# Design review: a minibinder for the Iapetusvirus Holliday junction resolvase

Target, the Holliday junction resolvase from Iapetusvirus: MFRRLPVDGNILRVVGIDPGSQSLGFSYFEHNIETNDPRLKFARTFHAESVMKSNPRFDIFGVRGKRLRLCGEFITRQLTELNPHIVCCEDAYLGRFPAAFRSLVEGVVCIQNAVYAWNEETRLWLVDPPTAKIAVGAPGRGGGKDAVRDALLKNKDFAFEVEVDLLDEHSVDSVAIGWWGLKRWIEENQPE

Starting binder: MSRYTASEIYDLMRRFFSNLGDVSDSDVKRMMEIMRDLLQSGDPADMELLSILLDFFDRVMEAR

The predicted pose of the binder on its target:
Amino acid sequence: MFRRLPVDGNILRVVGIDPGSQSLGFSYFEHNIETNDPRLKFARTFHAESVMKSNPRFDIFGVRGKRLRLCGEFITRQLTELNPHIVCCEDAYLGRFPAAFRSLVEGVVCIQNAVYAWNEETRLWLVDPPTAKIAVGAPGRGGGKDAVRDALLKNKDFAFEVEVDLLDEHSVDSVAIGWWGLKRWIEENQPE
Amino acid sequence: MSRYTASEIYDLMRRFFSNLGDVSDSDVKRMMEIMRDLLQSGDPADMELLSILLDFFDRVMEAR
């Protein structure tokens, strides 16, 4: 742990990102380190495809390049507004066909570059999907499509300022990613 | 810090540059492992190398 706490506050700010070129999940947590009160403030999904249809300036790029650029701009804007201490992202994992792995790597690179556009010194915290699922109490493997949502509905480890039932799958997955990072920080900095 | 230098990655690409169709399955796997290691580094220079390697990887996969 080498990240400095806020100068005038006891609130740690953590972001979770579920990468995707068409739909990107984004979650935001605040943790009061004095009272040990972690809270999910919001989670949302950015739909790059919807924005592309309404913005012709992206016609000079390929379709995939346009989607990735929009995701990067969204991320940088969110990070500028929130100014988080920790930014977490789902990792690209081996075990898929080369084209699938290549696409995952490209997505994470896009996010890492968007983080650097906001703050050159911030390193992205990467987590594999099973580890993020386990962090919120879902099965790491073999769970169905709704496993993470079901785990969040039972979760008592942090407070929810949003209705979990209203979150889509991308937002739900981003919550697992953000909580993994916040939980890791707590374990490393606030051991009991 | 990445396990690979820029020079090593460019040497790998240069070796295959004239005959992309001859890149083996084990070489593809090695490229994927290099991409994974660069990604884990998170260093801006490694992200630039990774972008270049992604473009090269596409050319290799298209040629095979």

All structures and binding outcomes here are computed predictions, and none has been tested by experiment.

## Design 1: L54F

Versus the incumbent, here the starting design, the L54F variant is probably the weaker binder. L54, on the binder's helix 3, rests against R102, V105 and E106 of a target helix. With phenylalanine there, the complex cannot be modelled reliably. The rigid ring may be too bulky for the space that leucine fills, and L54 stays.

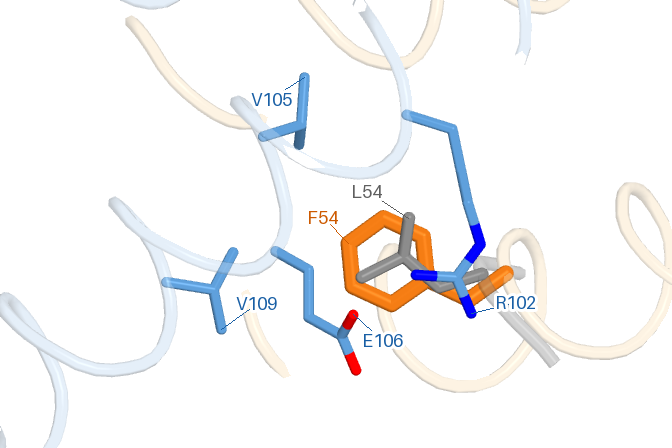
L54F beside target R102, V105, E106 and V109, with the old side chain gray, the new one orange and target residues blue. Each close-up shows one of several predicted models, with close polar atoms joined by dashes; only those that persist from model to model count as bonds in the text.

## Design 2: L54V

For L54V, the predicted binding call is greatly weakened relative to the incumbent. Again no dependable binding mode emerges. Valine is shorter than leucine and less favorable in a helix, so it plausibly fails to span target R102, V105 and E106. Hydrophobicity alone seems insufficient here, and leucine is retained.

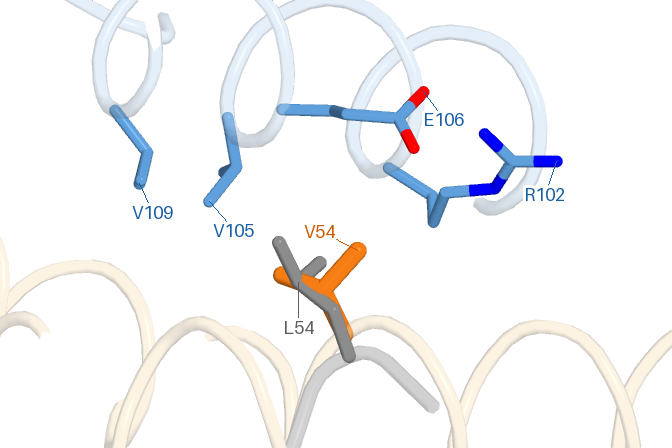
L54V with target R102, V105, E106 and V109.

## Design 3: E33V

Taken alone, the E33V variant may well bind the target as tightly as the incumbent, according to the prediction. E33, on binder helix 2, has no consistent target partner, and valine only grazes target L94. The position appears too peripheral for a small hydrophobic group to bury much surface. The mutation is not kept.

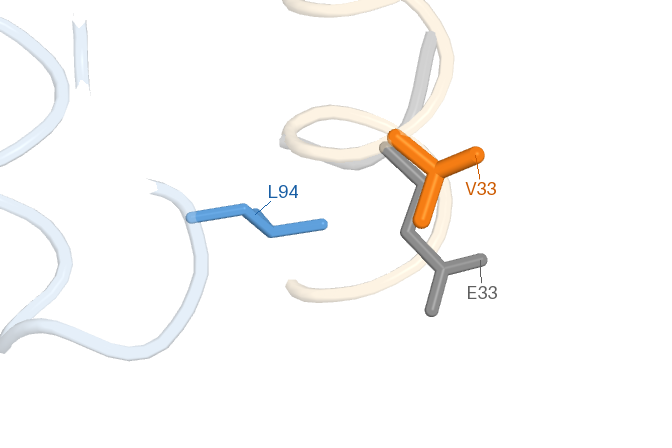
E33V with target L94.

## Design 4: R36P

Once R36P is made, the modelled interaction with the target is severely undermined. In the incumbent, R36 on binder helix 2 forms a salt bridge with target D91, hydrogen-bonds to the backbone of A92 and lies against F101. The variant has no trustworthy placement. Proline cannot supply those polar interactions and is also likely to distort the helix, so either effect could be responsible. R36 stays.

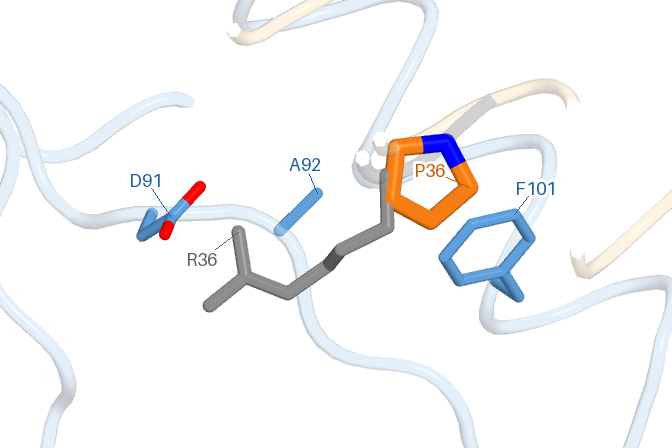
R36P with target D91, A92 and F101.

## Design 5: S41Q and L50Y

With S41Q and L50Y together, predicted binding moves sharply downward. Binder S41, at the end of helix 2, only brushes target R123, whereas L50 on helix 3 sits against target V105 and V109. The double mutant cannot be docked with confidence. A large, polar-tipped tyrosine crowding two valines is a reasonable suspect, but neither mutation is tested separately. Both are dropped.

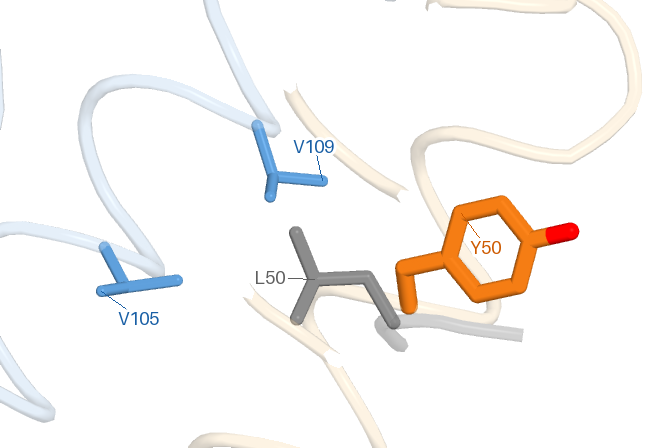
L50Y with target V105 and V109, the variant overlaid on the earlier design's pose.

## Design 6: P44R

In the prediction, P44R renders the binder much stickier toward the target. Position 44 lies at the start of binder helix 3, and both proline and arginine lean on target Y116. Two hydrophobic contacts appear elsewhere: binder L39 with target V105, and binder M47 with target V109.

Arginine's long chain and flat, charged tip suit an aromatic neighbor, and replacing proline may let the helices settle more closely onto the target. Target E120 is nearby, but no salt bridge to it is seen. This design becomes the incumbent.

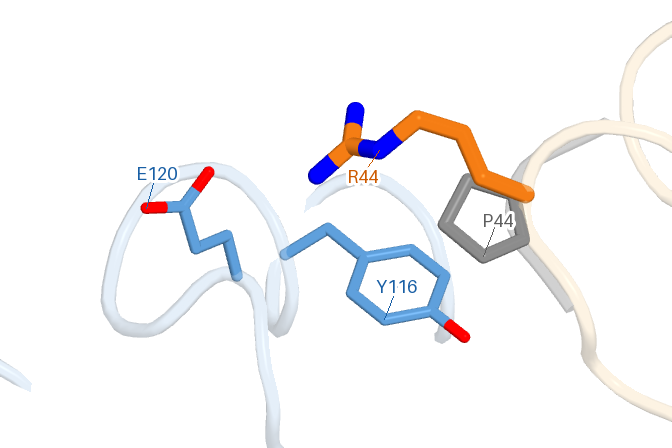
P44R with target Y116 and E120.

## Design 7: V28M and S41E

Versus the incumbent, which now carries R44, the variant with V28M and S41E is predicted to be by far the weaker binder. Both sites are on binder helix 2: V28 touches target P98, and the backbone of S41 now hydrogen-bonds to target R123. No credible complex is obtained for the variant.

Methionine might crowd P98, or glutamate might disturb the end of the helix despite its attractive charge near R123. The two effects cannot be separated, and neither mutation is kept.

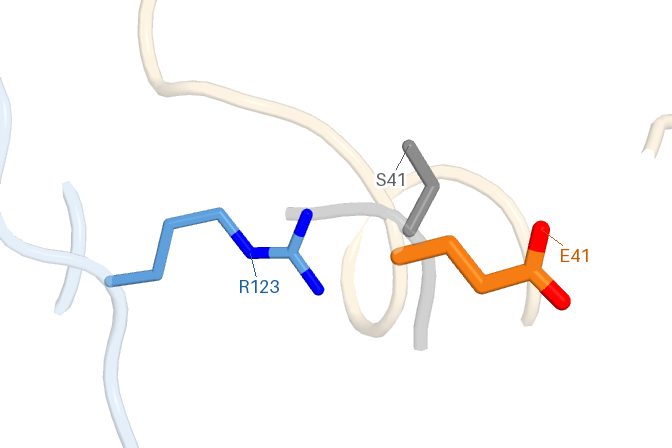
S41E with target R123, the variant overlaid on the earlier design's pose.

## Design 8: L54M

For L54M, the computed binding call is essentially unchanged relative to the incumbent. Methionine keeps leucine's contacts with target R102, V105 and E106. Further along helix 3, binder M61 gains contact with target P98, while D58 loses its packing against target R102.

Unlike phenylalanine or valine, methionine is flexible and close to leucine in volume, which suggests that this site selects for size and shape. The incumbent keeps L54.

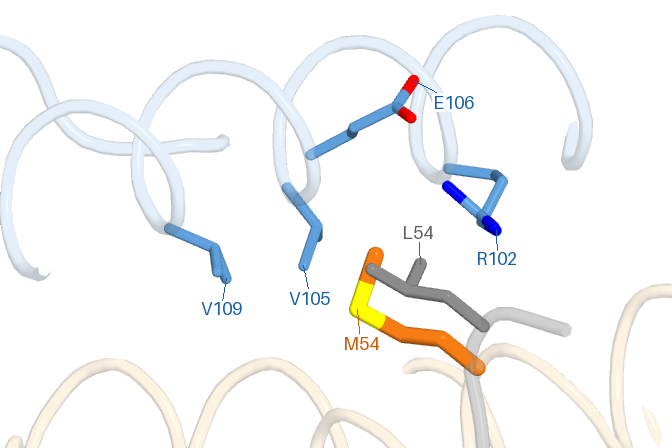
L54M with target R102, V105, E106 and V109.

## Design 9: R36H

Taken alone, R36H is expected to make the binder hold the target more tightly than the incumbent does. In the incumbent's model, binder R36 no longer has its original polar contacts and merely skims target F101. Histidine hydrogen-bonds to target D91 and nestles against L94 and F101, although binder M32 loses its contact with L94.

A compact polar ring seems well matched to a spot where an acid borders hydrophobic side chains, and unlike proline it leaves the helical backbone intact. R36H joins P44R in the incumbent.

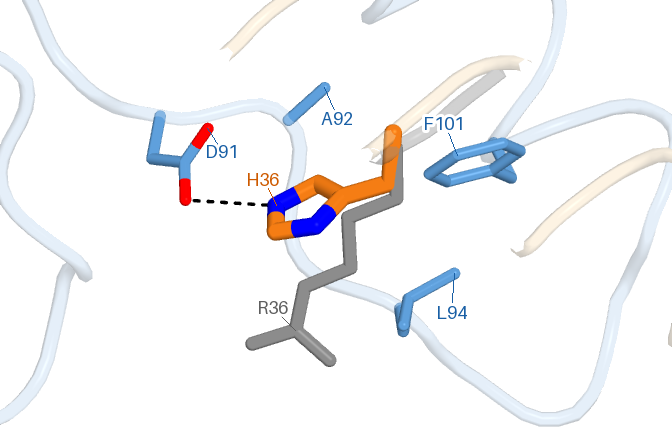
R36H with target D91, A92, L94 and F101.

## Design 10: S7A

With S7A, predicted binding moves in neither direction. Position 7 is on binder helix 1, where neither serine nor alanine makes a lasting contact with the target. Any benefit of alanine to the helix does not register, and S7 stays.

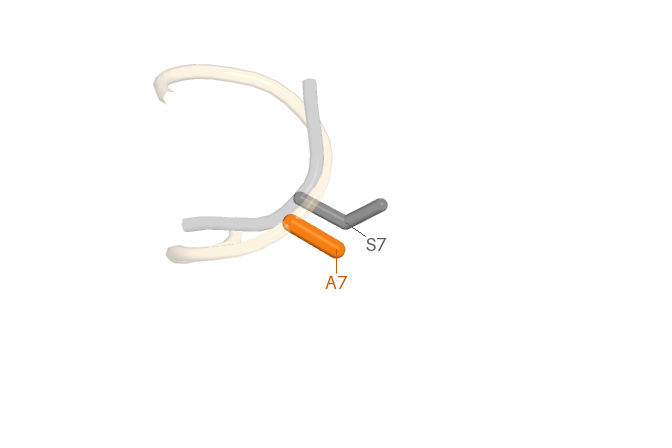
S7A, with no target residue close enough to be drawn.

## Design 11: M32G

As modelled, M32G renders the binder far less sticky toward the target. M32 on binder helix 2 covers target P98 and F101, whereas glycine makes only glancing contact with L94 and F101. Binder H36 also loses target L94, and binder M47 loses target V109.

Removing the side chain probably leaves a hydrophobic gap, and glycine may loosen the helix as well, which would fit the losses elsewhere. M32 is retained.

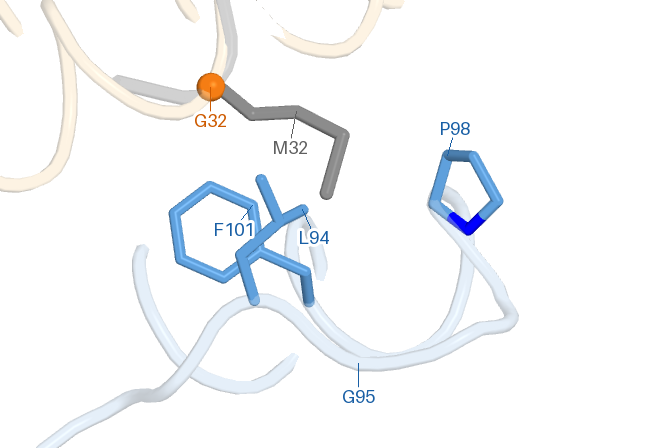
M32G with target L94, G95, P98 and F101.

## Design 12: E48A

Versus the incumbent, the E48A variant is predicted to be about an equally good binder. Although position 48 is on binder helix 3, neither glutamate nor alanine steadily engages the target. The charge appears dispensable for the interface, and the mutation is not carried forward.

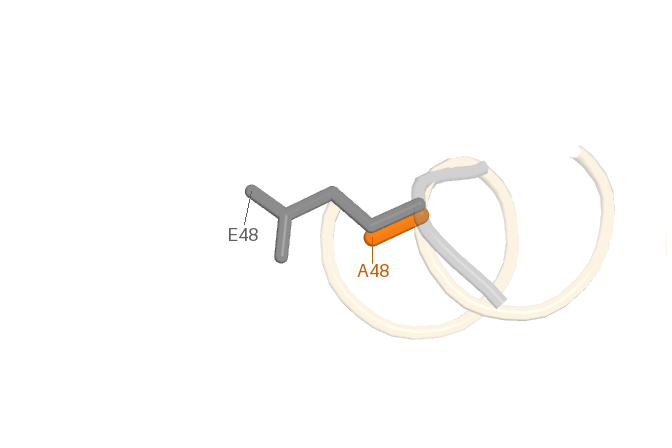
E48A, with no target residue near enough to be shown.

## Design 13: S51Q

For S51Q, the predicted binding call is about level with the incumbent. On binder helix 3, serine and glutamine alike only just reach target V109, and in the variant binder M47 loses its contact with that valine. The longer polar side chain apparently finds no useful partner at this hydrophobic edge. S51 stays.

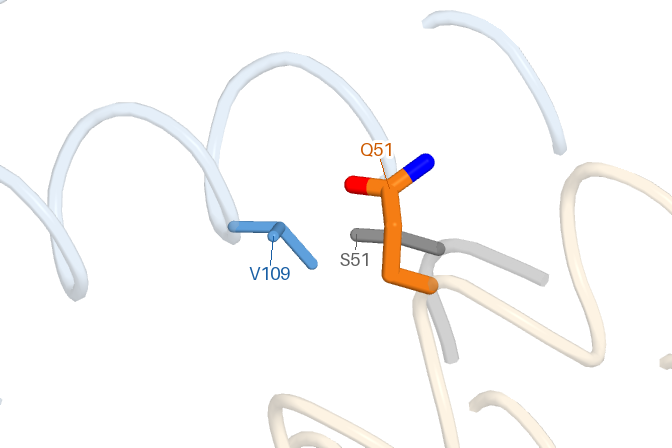
S51Q with target V109.

## Design 14: G42A

Taken alone, the G42A variant is expected to bind the target much less tightly than the incumbent. G42 sits in the binder's loop between helices 2 and 3, where its backbone hydrogen-bonds to target Y116. With alanine, the binder's placement becomes uncertain.

Glycine can adopt backbone angles that other residues disfavor, so even a methyl group may strain this turn or crowd the target. G42 is retained.

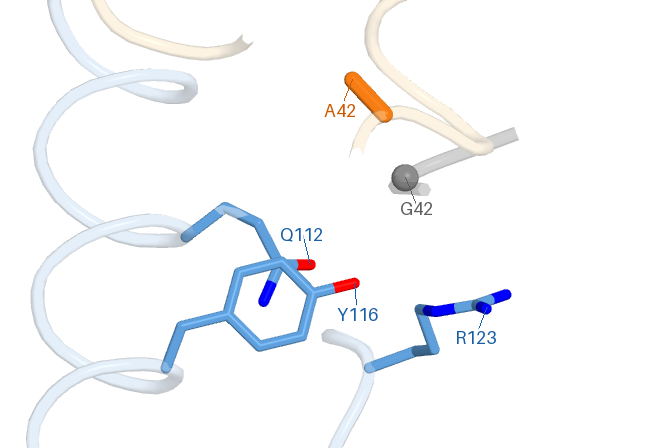
G42A with target Q112, Y116 and R123, the variant overlaid on the earlier design's pose.

## Design 15: I9V and M47I

Once I9V and M47I are made, the predicted interaction with the target is strengthened. Position 9, on binder helix 1, has no stable target contact before or after. On helix 3, M47 touches target V109 and Q112, while I47 keeps only Q112.

The contacts do not explain the gain. A less flexible side chain at 47 or altered packing within the binder could contribute, but neither mutation can be credited alone. Both are kept.

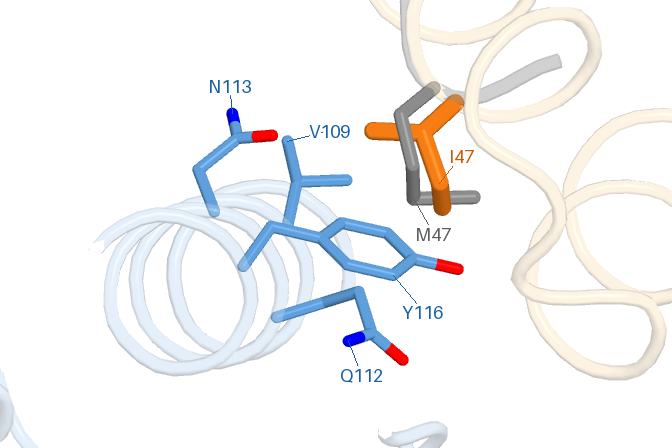
M47I with target V109, Q112, N113 and Y116.

## Final design: I9V, R36H, P44R and M47I

Design 15 is the best overall. Its interface is modelled with confidence, and it is predicted to bind far better than the starting design.

Final binder: MSRYTASEVYDLMRRFFSNLGDVSDSDVKRMMEIMHDLLQSGDRADIELLSILLDFFDRVMEAR

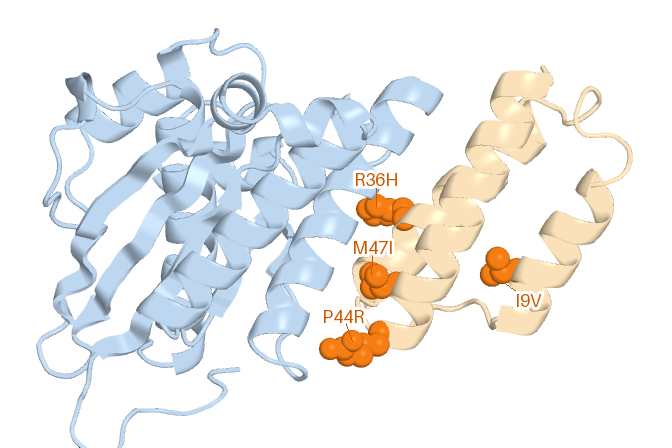
The whole final complex, with the target pale blue, the binder pale orange and the side chains that differ from the start as orange spheres.

## What this target wants from a binder

The predictions favor hydrophobic side chains on binder helices 2 and 3 covering the target helix from P98 to V109. Binder V28, M32 and M35 gather around target P98 and F101, while F57 and M61 also meet P98. Binder L39, L50 and L54 cover the target's V105, V108 and V109. Position 32 does far better with methionine than glycine, and position 54 prefers leucine or methionine.

Around that patch, the favored binder has H36 and Q40 hydrogen-bonding to target D91, D58 paired with target R102, R44 against target Y116 and I47 against target Q112. The backbones of binder S41 and G42 bond to target R123 and Y116, and glycine is preferred to alanine in that turn.

The predictions argue against proline at binder position 36, glycine at 32, alanine at 42, and valine or phenylalanine at 54. They also disfavor S41Q with L50Y and V28M with S41E, though only as pairs. The single mutations tried at 7, 33, 48 and 51 make little predicted difference.